# Shaping a minibinder for TBC1D23

The target is TBC1D23 from Flustrina, possibly a single domain of it: MDKSKRRQLYTRDSTAQLMALGSSGMTDERSEIGTVMLLKDISESKSTRFHCDCEHVKDSEQLIPSYLVVTDKYLYVLRMTEQENRYIVKLRRQISTIMKITKKARAPDVIKIEYGSRDQTDTHITDTDKFRIPKKADTFIHVLKSIRSSPSPPRSST

The starting binder has 64 residues: MKKLTRKEFDKAEEQLFKKALKIFDDDELEIIWQFVDGVLFVEFTDAKTGKKLFIAFEPKEDEQ

Predicted starting complex, target first:
């Protein structure tokens, strides 16, 4: 019974987050998971570096139609809703935690990304994603490399 | 460690990829990008033979 309520919990979490903020904007600490993104807002945002359709490859090898968005700080994995050009955030990854990207020549549309942290001598992988990105996989990698390998941006006063 | 702009890095990676395609079996070629303490490592690996080609660089700001 409790497991069958995933859809209802998902919708409630998104709505509760928006309502609970009052006059304040959402904070990073609260996570954007379950919130709505509109394609128009994604396309018009100056922080968006890349966006496209993809398939998110699950551990079971199930292919789930998804939407990727890359910003200066985050990689988002979005799911389609019944409404066209409206998406729900399913995953948010910090680009600064990308440790390794792998592509095989025999499957050039399939990209594996490993996230984690590094101590003195060891890399500790905390998460792995695999995506199938027809036609745009190389552009996606290029964008991630550019962000991950950039010099530090100017510090803004906050 | 060599510091490269993005253009220099992309060119060096492309040249190394072309070399890997001539030397390695395309079906078993893997391209691996690794990020270590501000250094980008790029490796082209033939999974059948274990042969590898690599380049490592630190990014630098583009010229104005």
């Amino acid at each position: 019974m409790d497991k069958s309520k995933r859809r209802q919990l998902y919708t409630r979490d998104s709505t509760a987050q928006l309502m609970a903020l009052g006059s304040s904007g959402m904070t990073d600490e609260r996570s954007e998971i379950g919130t709505v993104m509109l394609l128009k807002d994604i396309s018009e945002s100056k922080s968006t570096r890349f966006h496209c359709d993809c398939e998110h490859v699950k551990d079971s090898e199930q292919l789930i139609p998804s939407y990727l968005v890359v910003t200066d700080k985050y990689l988002y994995v979005l799911r389609m809703t019944e409404q066209e050009n409206r998406y729900i955030v399913k995953l948010r990854r910090q680009i600064s935690t990308i440790m390794k990207i792998t592509k095989k020549a025999r499957a050039p549309d399939v990209i594996k990304i490993e996230y984690g942290s590094r101590d003195q001598t060891d890399t500790h992988i905390t998460d792995t994603d695999k995506f199938r990105i027809p036609k745009k996989a190389d552009t996606f990698i290029h964008v991630l490399k550019s962000i991950r390998s950039s010099p530090s941006p100017p510090r803004s006063s906050t | 460690m060599k510091k490269l702009t993005r253009k220099e890095f992309d060119k060096a990676e492309e040249q190394l990829f072309k070399k890997a395609l001539k030397i390695f079996d395309d079906d078993e070629l893997e391209i691996i990008w690794q990020f270590v303490d501000g250094v980008l490592f790029v490796e082209f690996t033939d999974a059948k033979t274990g042969k590898k080609l690599f380049i490592a660089f630190e990014p630098k700001e583009d010229e104005q």

The target site includes a strand region around Met99 to Lys104, a loop holding Ala105 and Arg106, nearby Arg118, and a helix bearing Ile141 to Ser149. Residues named below with numbers up to 64 are the binder's; higher numbers are the target's.

All structures and binding outcomes here are computed, not measured. Each round mutates the reference, the best design so far, and is compared with it.

## Round 1: F35L

Problem: Phe35, on the binder's first strand, lies against the target's Ile98, Met99, Ile101, Lys145 and Arg148, with a backbone hydrogen bond to Met99. Can leucine stand in?

Solution: The variant is predicted to bind worse. Leu35 only grazes Arg148, suggesting that this patch needs a broader side chain.

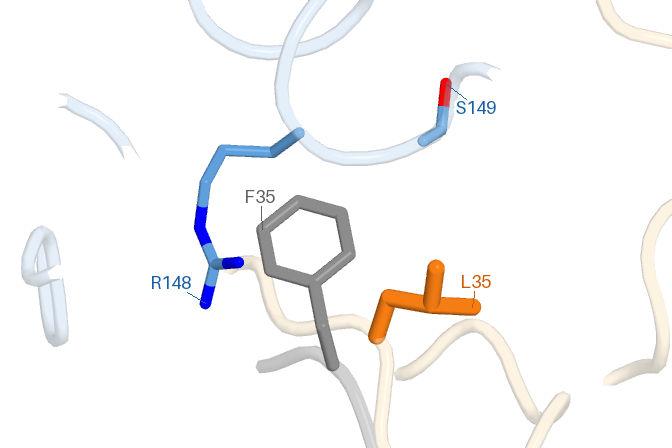
F35L near Arg148 and Ser149, with the old binder overlaid on the new pose: old side chain gray, new orange, target residues blue. These views use one predicted model apiece and draw its polar contacts as dashes; the discussion ignores those that don't recur across predictions.

## Round 2: E13K and L29N

Problem: Glu13, in the binder's first helix, forms a salt bridge with Lys145. Leu29 rests on Ala105 and bonds to its backbone. What do lysine and asparagine do here?

Solution: They are expected to hurt badly, and no reliable pose emerges. Repulsion from Lys145 or lost nonpolar contact could be responsible.

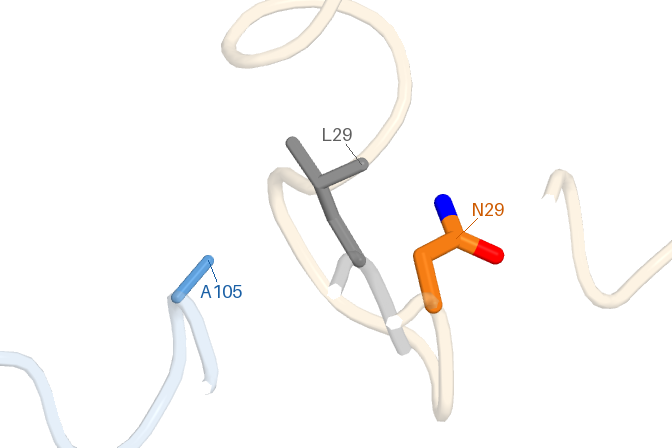
L29N beside Ala105, overlaid on the earlier pose.

## Round 3: E30Q and F35D

Problem: Glu30 leans on Lys104, while Phe35 covers the Ile98 and Ile101 patch. How do glutamine and aspartate fare?

Solution: Predicted binding diminishes sharply, leaving the binder's placement uncertain. Aspartate probably suits that greasy patch poorly, though Gln30 may contribute.

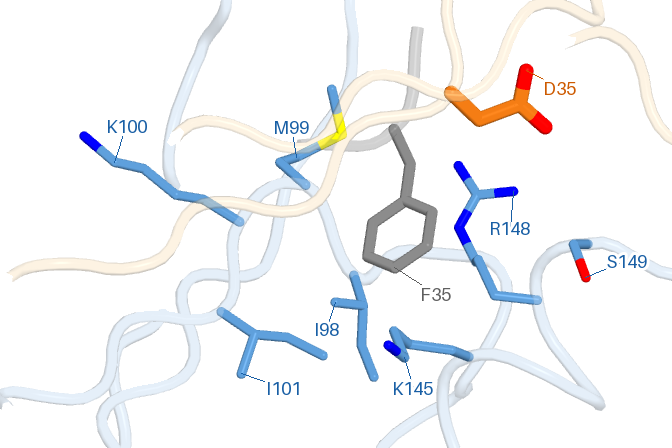
F35D with Ile98, Ile101 and Arg148.

## Round 4: R6L and L40M

Problem: Helix residue Arg6 touches Ser146, and Leu40, on the second strand, brushes Lys145 and Ser149. What follows from leucine and methionine, respectively?

Solution: This design is predicted to bind better and becomes the reference. Leu6 contacts His142, Lys145 and Ser146, while Met40 settles against Lys145 and Ser149. Binder Asp10 gains a hydrogen bond to His142 and a salt bridge with Lys145. Snugger packing and less positive charge near Lys145 may both matter.

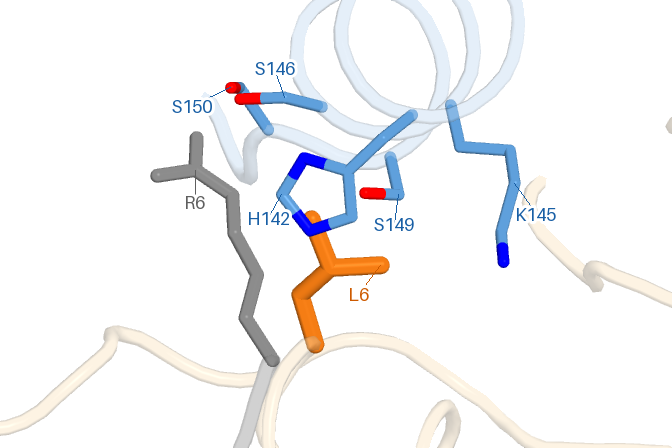
R6L beside His142, Lys145 and Ser146.

## Round 5: D27W and K60E

Problem: Loop residue Asp27 skims Arg106, and Lys60 has no lasting target contact. What about tryptophan at 27 and glutamate at 60?

Solution: The pair is expected to hurt. Trp27 lies against Arg106, and Glu60 stays unengaged. Losing an acid near arginine may be costly, but the contacts do not settle it.

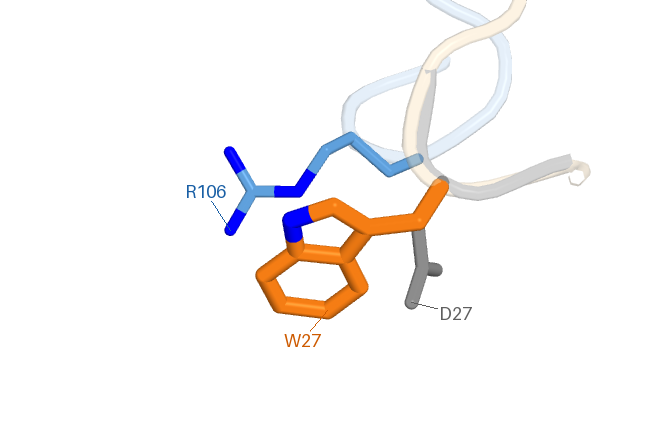
D27W beside Arg106.

## Round 6: F35W and E61P

Problem: Phe35 now contacts Ile98, Ile101 and Arg148, and loop residue Glu61 touches Pro151. Do tryptophan and proline change things?

Solution: Predicted binding is about the same, so the reference stays. Trp35 keeps those contacts and the Met99 backbone bond, adding Lys145 and a hydrogen bond to Ser149. Pro61 still meets Pro151, and binder Glu28 gains a salt bridge with Arg106. Either aromatic ring seems acceptable at 35.

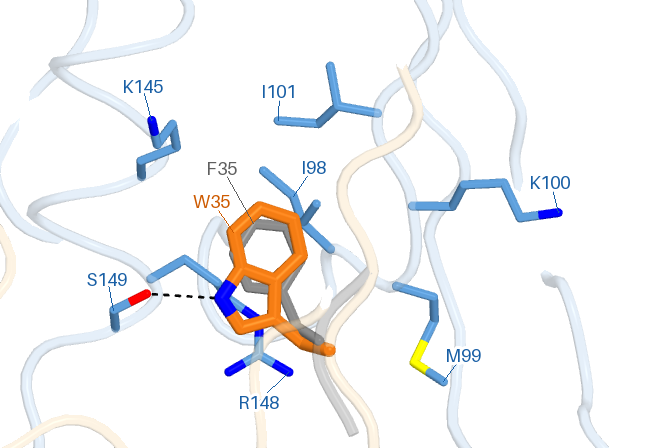
F35W among Ile98, Ile101, Lys145, Arg148 and Ser149.

## Round 7: D10E

Problem: Asp10 hydrogen-bonds to His142 and pairs with Lys145. Does one extra methylene matter?

Solution: It is predicted to boost binding, and Glu10 joins the reference. It keeps both polar interactions and also packs against both residues, probably thanks to its longer reach.

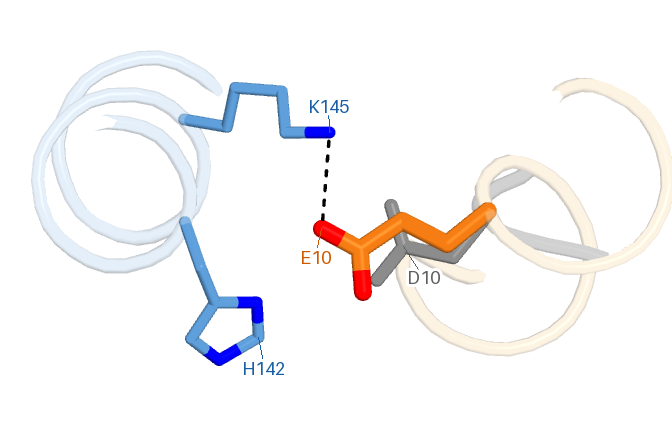
D10E with His142 and Lys145.

## Round 8: I32L and E61S

Problem: Strand residue Ile32 rests on Lys100, and Glu61 on Pro151. What happens with leucine and serine?

Solution: Little change is predicted, and neither is kept. Leu32 still meets Lys100, while Ser61 lets go of Pro151, a contact that appears dispensable.

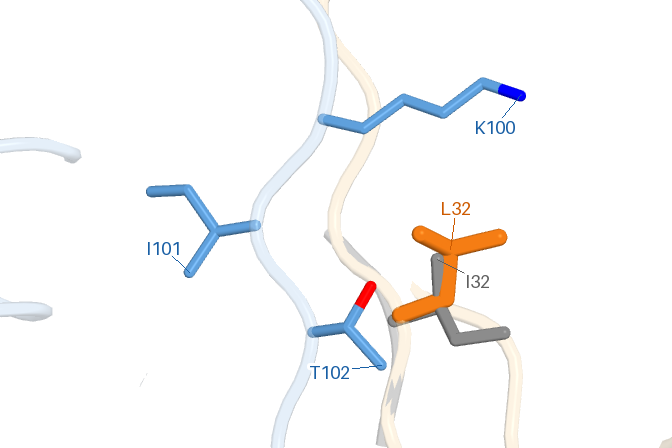
I32L near Lys100, Ile101 and Thr102.

## Round 9: E61P and E63P

Problem: In the binder's tail, Glu61 touches Pro151 and Glu63 has no regular partner. What if both become proline?

Solution: The variant is predicted to bind about as well. Neither proline holds the target, and binder Gln34 leaves Lys100. The tail seems to contribute little.

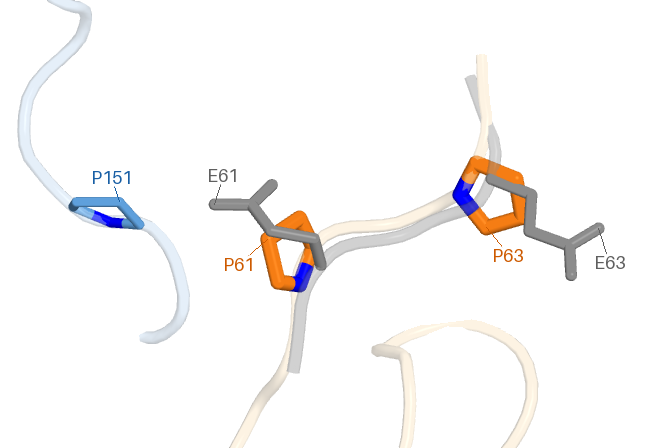
E61P and E63P, with Pro151.

## Round 10: E28P

Problem: Loop residue Glu28 only brushes Arg106. How does a rigid proline compare?

Solution: It is expected neither to help nor to hurt. Pro28 makes no lasting contact, and binder Ile31 loses its packing on Lys103 and Ala105, at no evident cost.

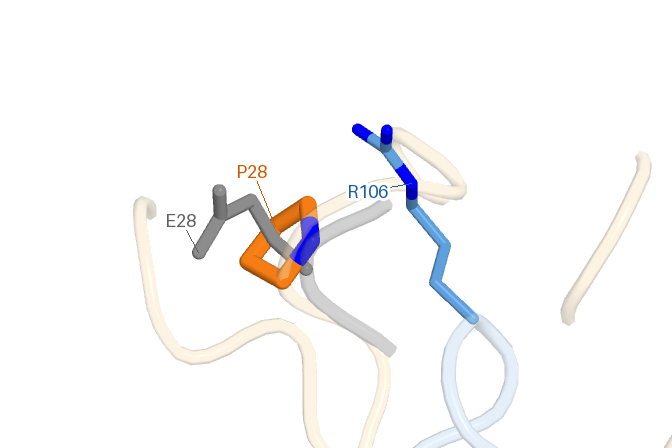
E28P near Arg106.

## Round 11: I31K

Problem: Ile31 bonds to the backbone of Lys103 and nestles against Lys103 and Ala105. Can lysine fill the role?

Solution: This mutation is predicted to diminish binding. The backbone bond survives but the packing goes; binder Leu6 also leaves Lys145, while Ile32 gains Thr102. Since round 10 tolerated losing Ile31's packing, positive charge near Lys103 is the likelier cause.

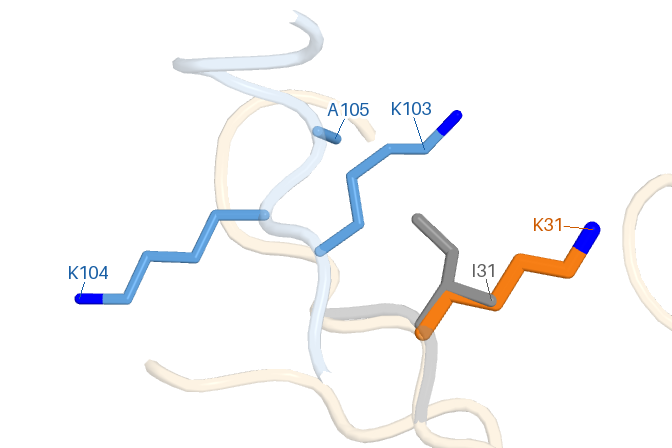
I31K beside Lys103, Lys104 and Ala105.

## Round 12: L6Y and E13H

Problem: Leu6 lies across His142, Lys145 and Ser146, and Glu13 pairs with Lys145. What do tyrosine and histidine bring?

Solution: The design is predicted to bind far worse. Tyr6 keeps the packing and hydrogen-bonds to His142, but His13 scarcely reaches Lys145. Glu10 loses its His142 bond and Lys145 packing, and binder Pro59 shifts from Ser149 to Pro151. The missing salt bridge is a plausible cause, though tyrosine may share the blame.

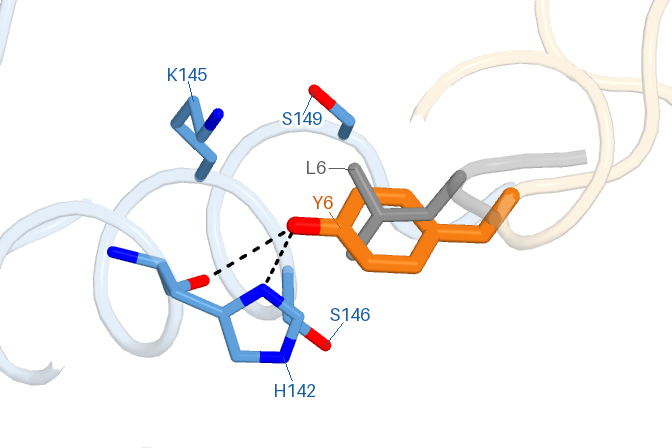
L6Y with His142, Lys145 and Ser146.

## Round 13: D37E

Problem: Loop residue Asp37 forms a salt bridge with Arg118 in this reference. What does a longer acid do?

Solution: Predicted binding hardly moves. Glu37 has no steady partner, so this peripheral bridge seems to be worth little.

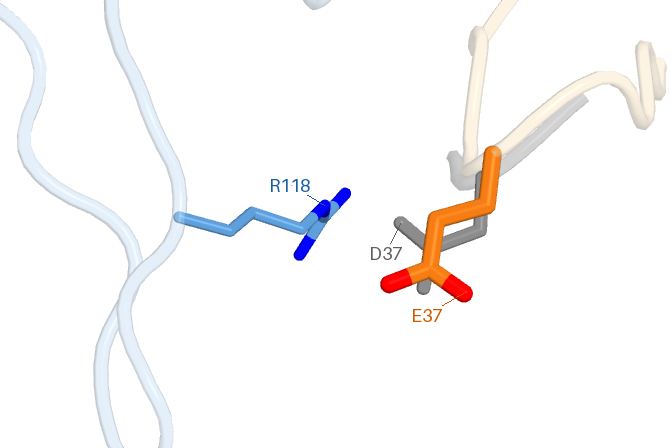
D37E near Arg118.

## Round 14: E10D and P59G

Problem: Glu10 bonds to and packs against His142 and Lys145, while loop residue Pro59 rests on Ser149. What if both shrink, to aspartate and glycine?

Solution: Together they are expected to hurt. Asp10 keeps the polar interactions without the packing, and Gly59 just skims Ser149 and Pro151. Undoing round 7 probably explains at least part of the loss.

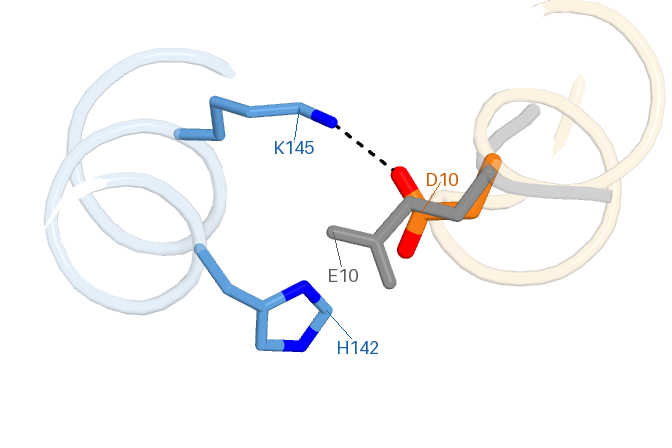
E10D with His142 and Lys145.

## Round 15: Q34R and V36R

Problem: On the first strand, Gln34 touches Lys100 and Val36 touches Arg118. How do arginines fare at both?

Solution: Binding is predicted to stay about level. Arg34 lies against Lys100 despite their like charges, and Arg36 leaves Arg118 to graze Thr121. Exposure to water may soften the repulsion.

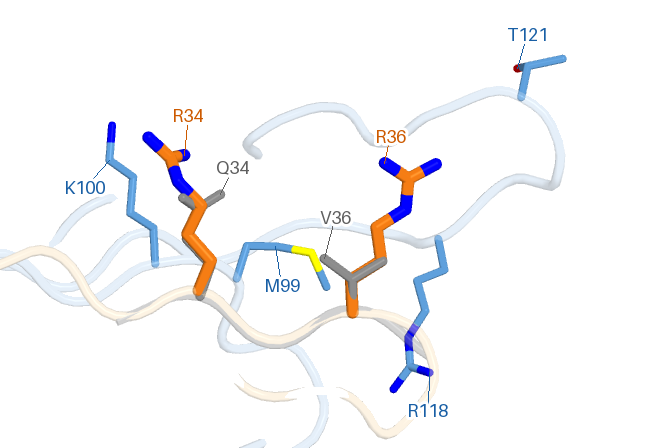
Q34R and V36R near Lys100, Arg118 and Thr121.

## Round 16: I31W and M40E

Problem: Ile31 sits against Lys103 and Ala105, and Met40 against Lys145 and Ser149. What comes of tryptophan and glutamate?

Solution: A large drop in binding is predicted. Trp31 keeps the backbone bond and reaches Ile101, Ile141 and Lys145, while binder Trp33 loses Lys103 and Ile141 and meets Arg148. Glu40 hydrogen-bonds to Ser149, but it and Glu10 lose their Lys145 packing. The new ring may displace Trp33, although Glu40 could also be costly.

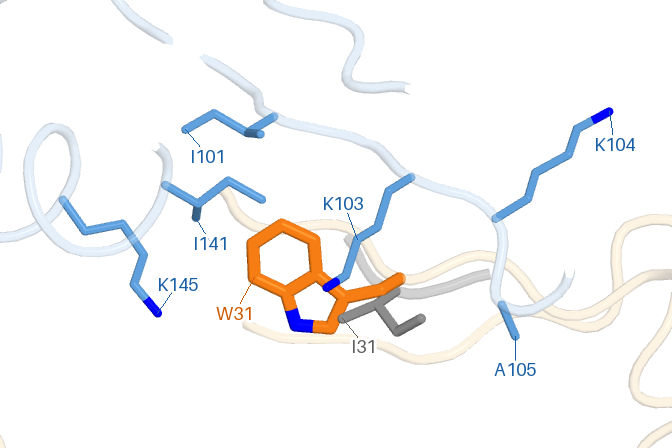
I31W among Ile101, Lys103, Ile141 and Lys145.

## Round 17: E13F

Problem: Glu13 offers its negative charge to Lys145. Can phenylalanine replace it?

Solution: This single mutation is expected to hurt greatly. Phe13 finds no stable contact, Leu6 loses His142 and Lys145, and Glu10 loses its His142 bond. Consistent with rounds 2 and 12, the salt bridge appears to anchor the binder's helix.

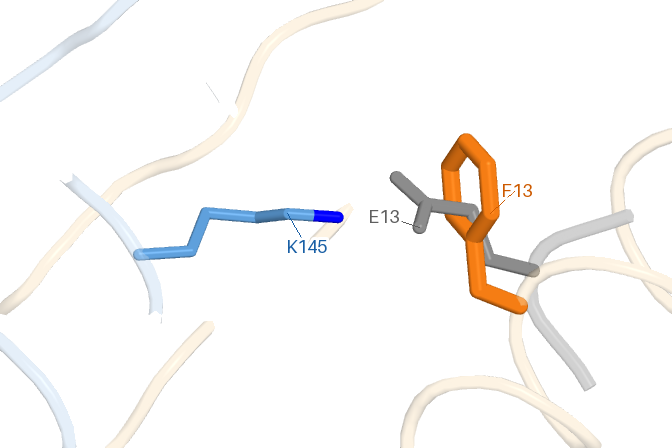
E13F near Lys145.

## Round 18: Q34R

Problem: Gln34 rests on Lys100. What does arginine do here alone?

Solution: The prediction is essentially unchanged. Arg34 again lies against Lys100, suggesting that this position tolerates positive charge.

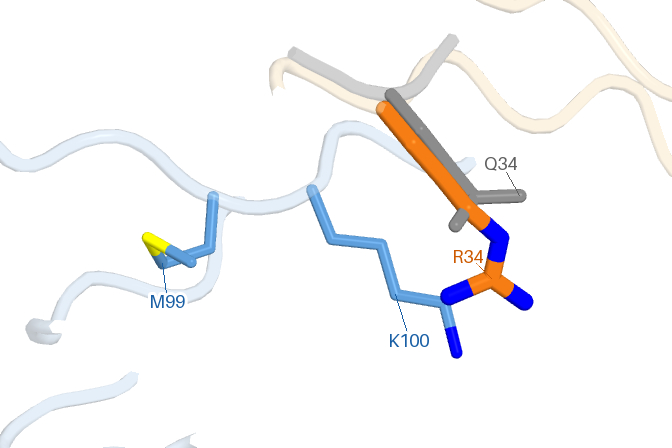
Q34R beside Met99 and Lys100.

## Round 19: D26E and E30W

Problem: Loop residue Asp26 brushes Ala105 and Arg106, and strand residue Glu30 leans on Lys104. How do glutamate at 26 and tryptophan at 30 compare?

Solution: The pair is predicted to boost binding and is kept. Glu26 packs against Arg106 and forms a salt bridge with it, while Trp30 spreads over Thr102, Lys103 and Lys104. Longer reach and a broad ring against lysine's aliphatic stem may both help; their shares are unknown.

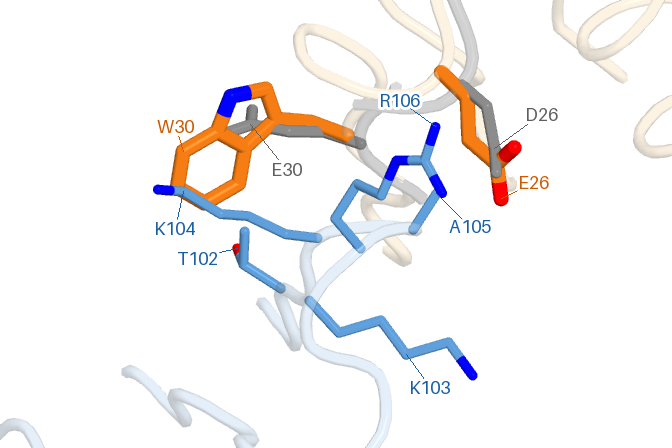
E30W and D26E along Thr102 to Arg106.

## The resulting design

The best design carries R6L, D10E, D26E, E30W and L40M. It is predicted to bind far better than the start, with a confidently modelled interface.

Its sequence is: MKKLTLKEFEKAEEQLFKKALKIFDEDELWIIWQFVDGVMFVEFTDAKTGKKLFIAFEPKEDEQ

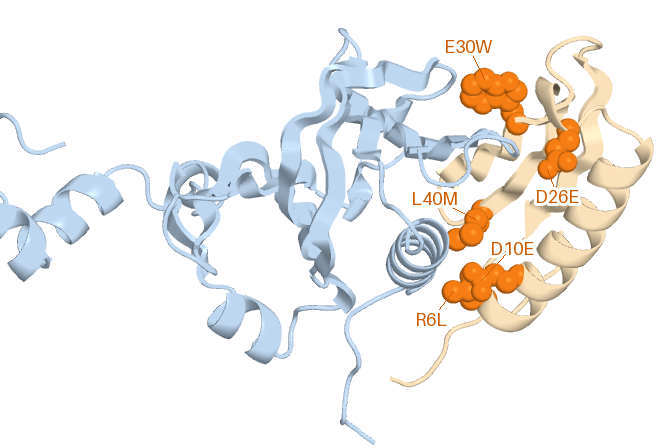
The final complex, target pale blue and binder pale orange, with side chains that differ from the start as orange spheres.

## What this target wants

The predictions favor a binder strand paired with the target's backbone, through positions 29, 31, 33 and 35 to Ala105, Lys103, Ile101 and Met99. They favor an aromatic at 35 and isoleucine at 31, beside Trp33, which covers Ile101 and Ile141 but is never varied.

Against the target's helix, they favor glutamate at 13 and 10, both pairing with Lys145, supported by nonpolar Leu6 and Met40. Near Lys104 and Arg106, they favor Trp30 with acidic Glu26 and Asp27. The evidence for these supporting positions comes from paired mutations.

Above all, the predictions argue against removing the acid at 13. They also disfavor a small side chain at 35, lysine at 31 and, less certainly, bulk at 31. Positions 28, 32, 34, 36, 37, 61 and 63 appear tolerant of the substitutions tried.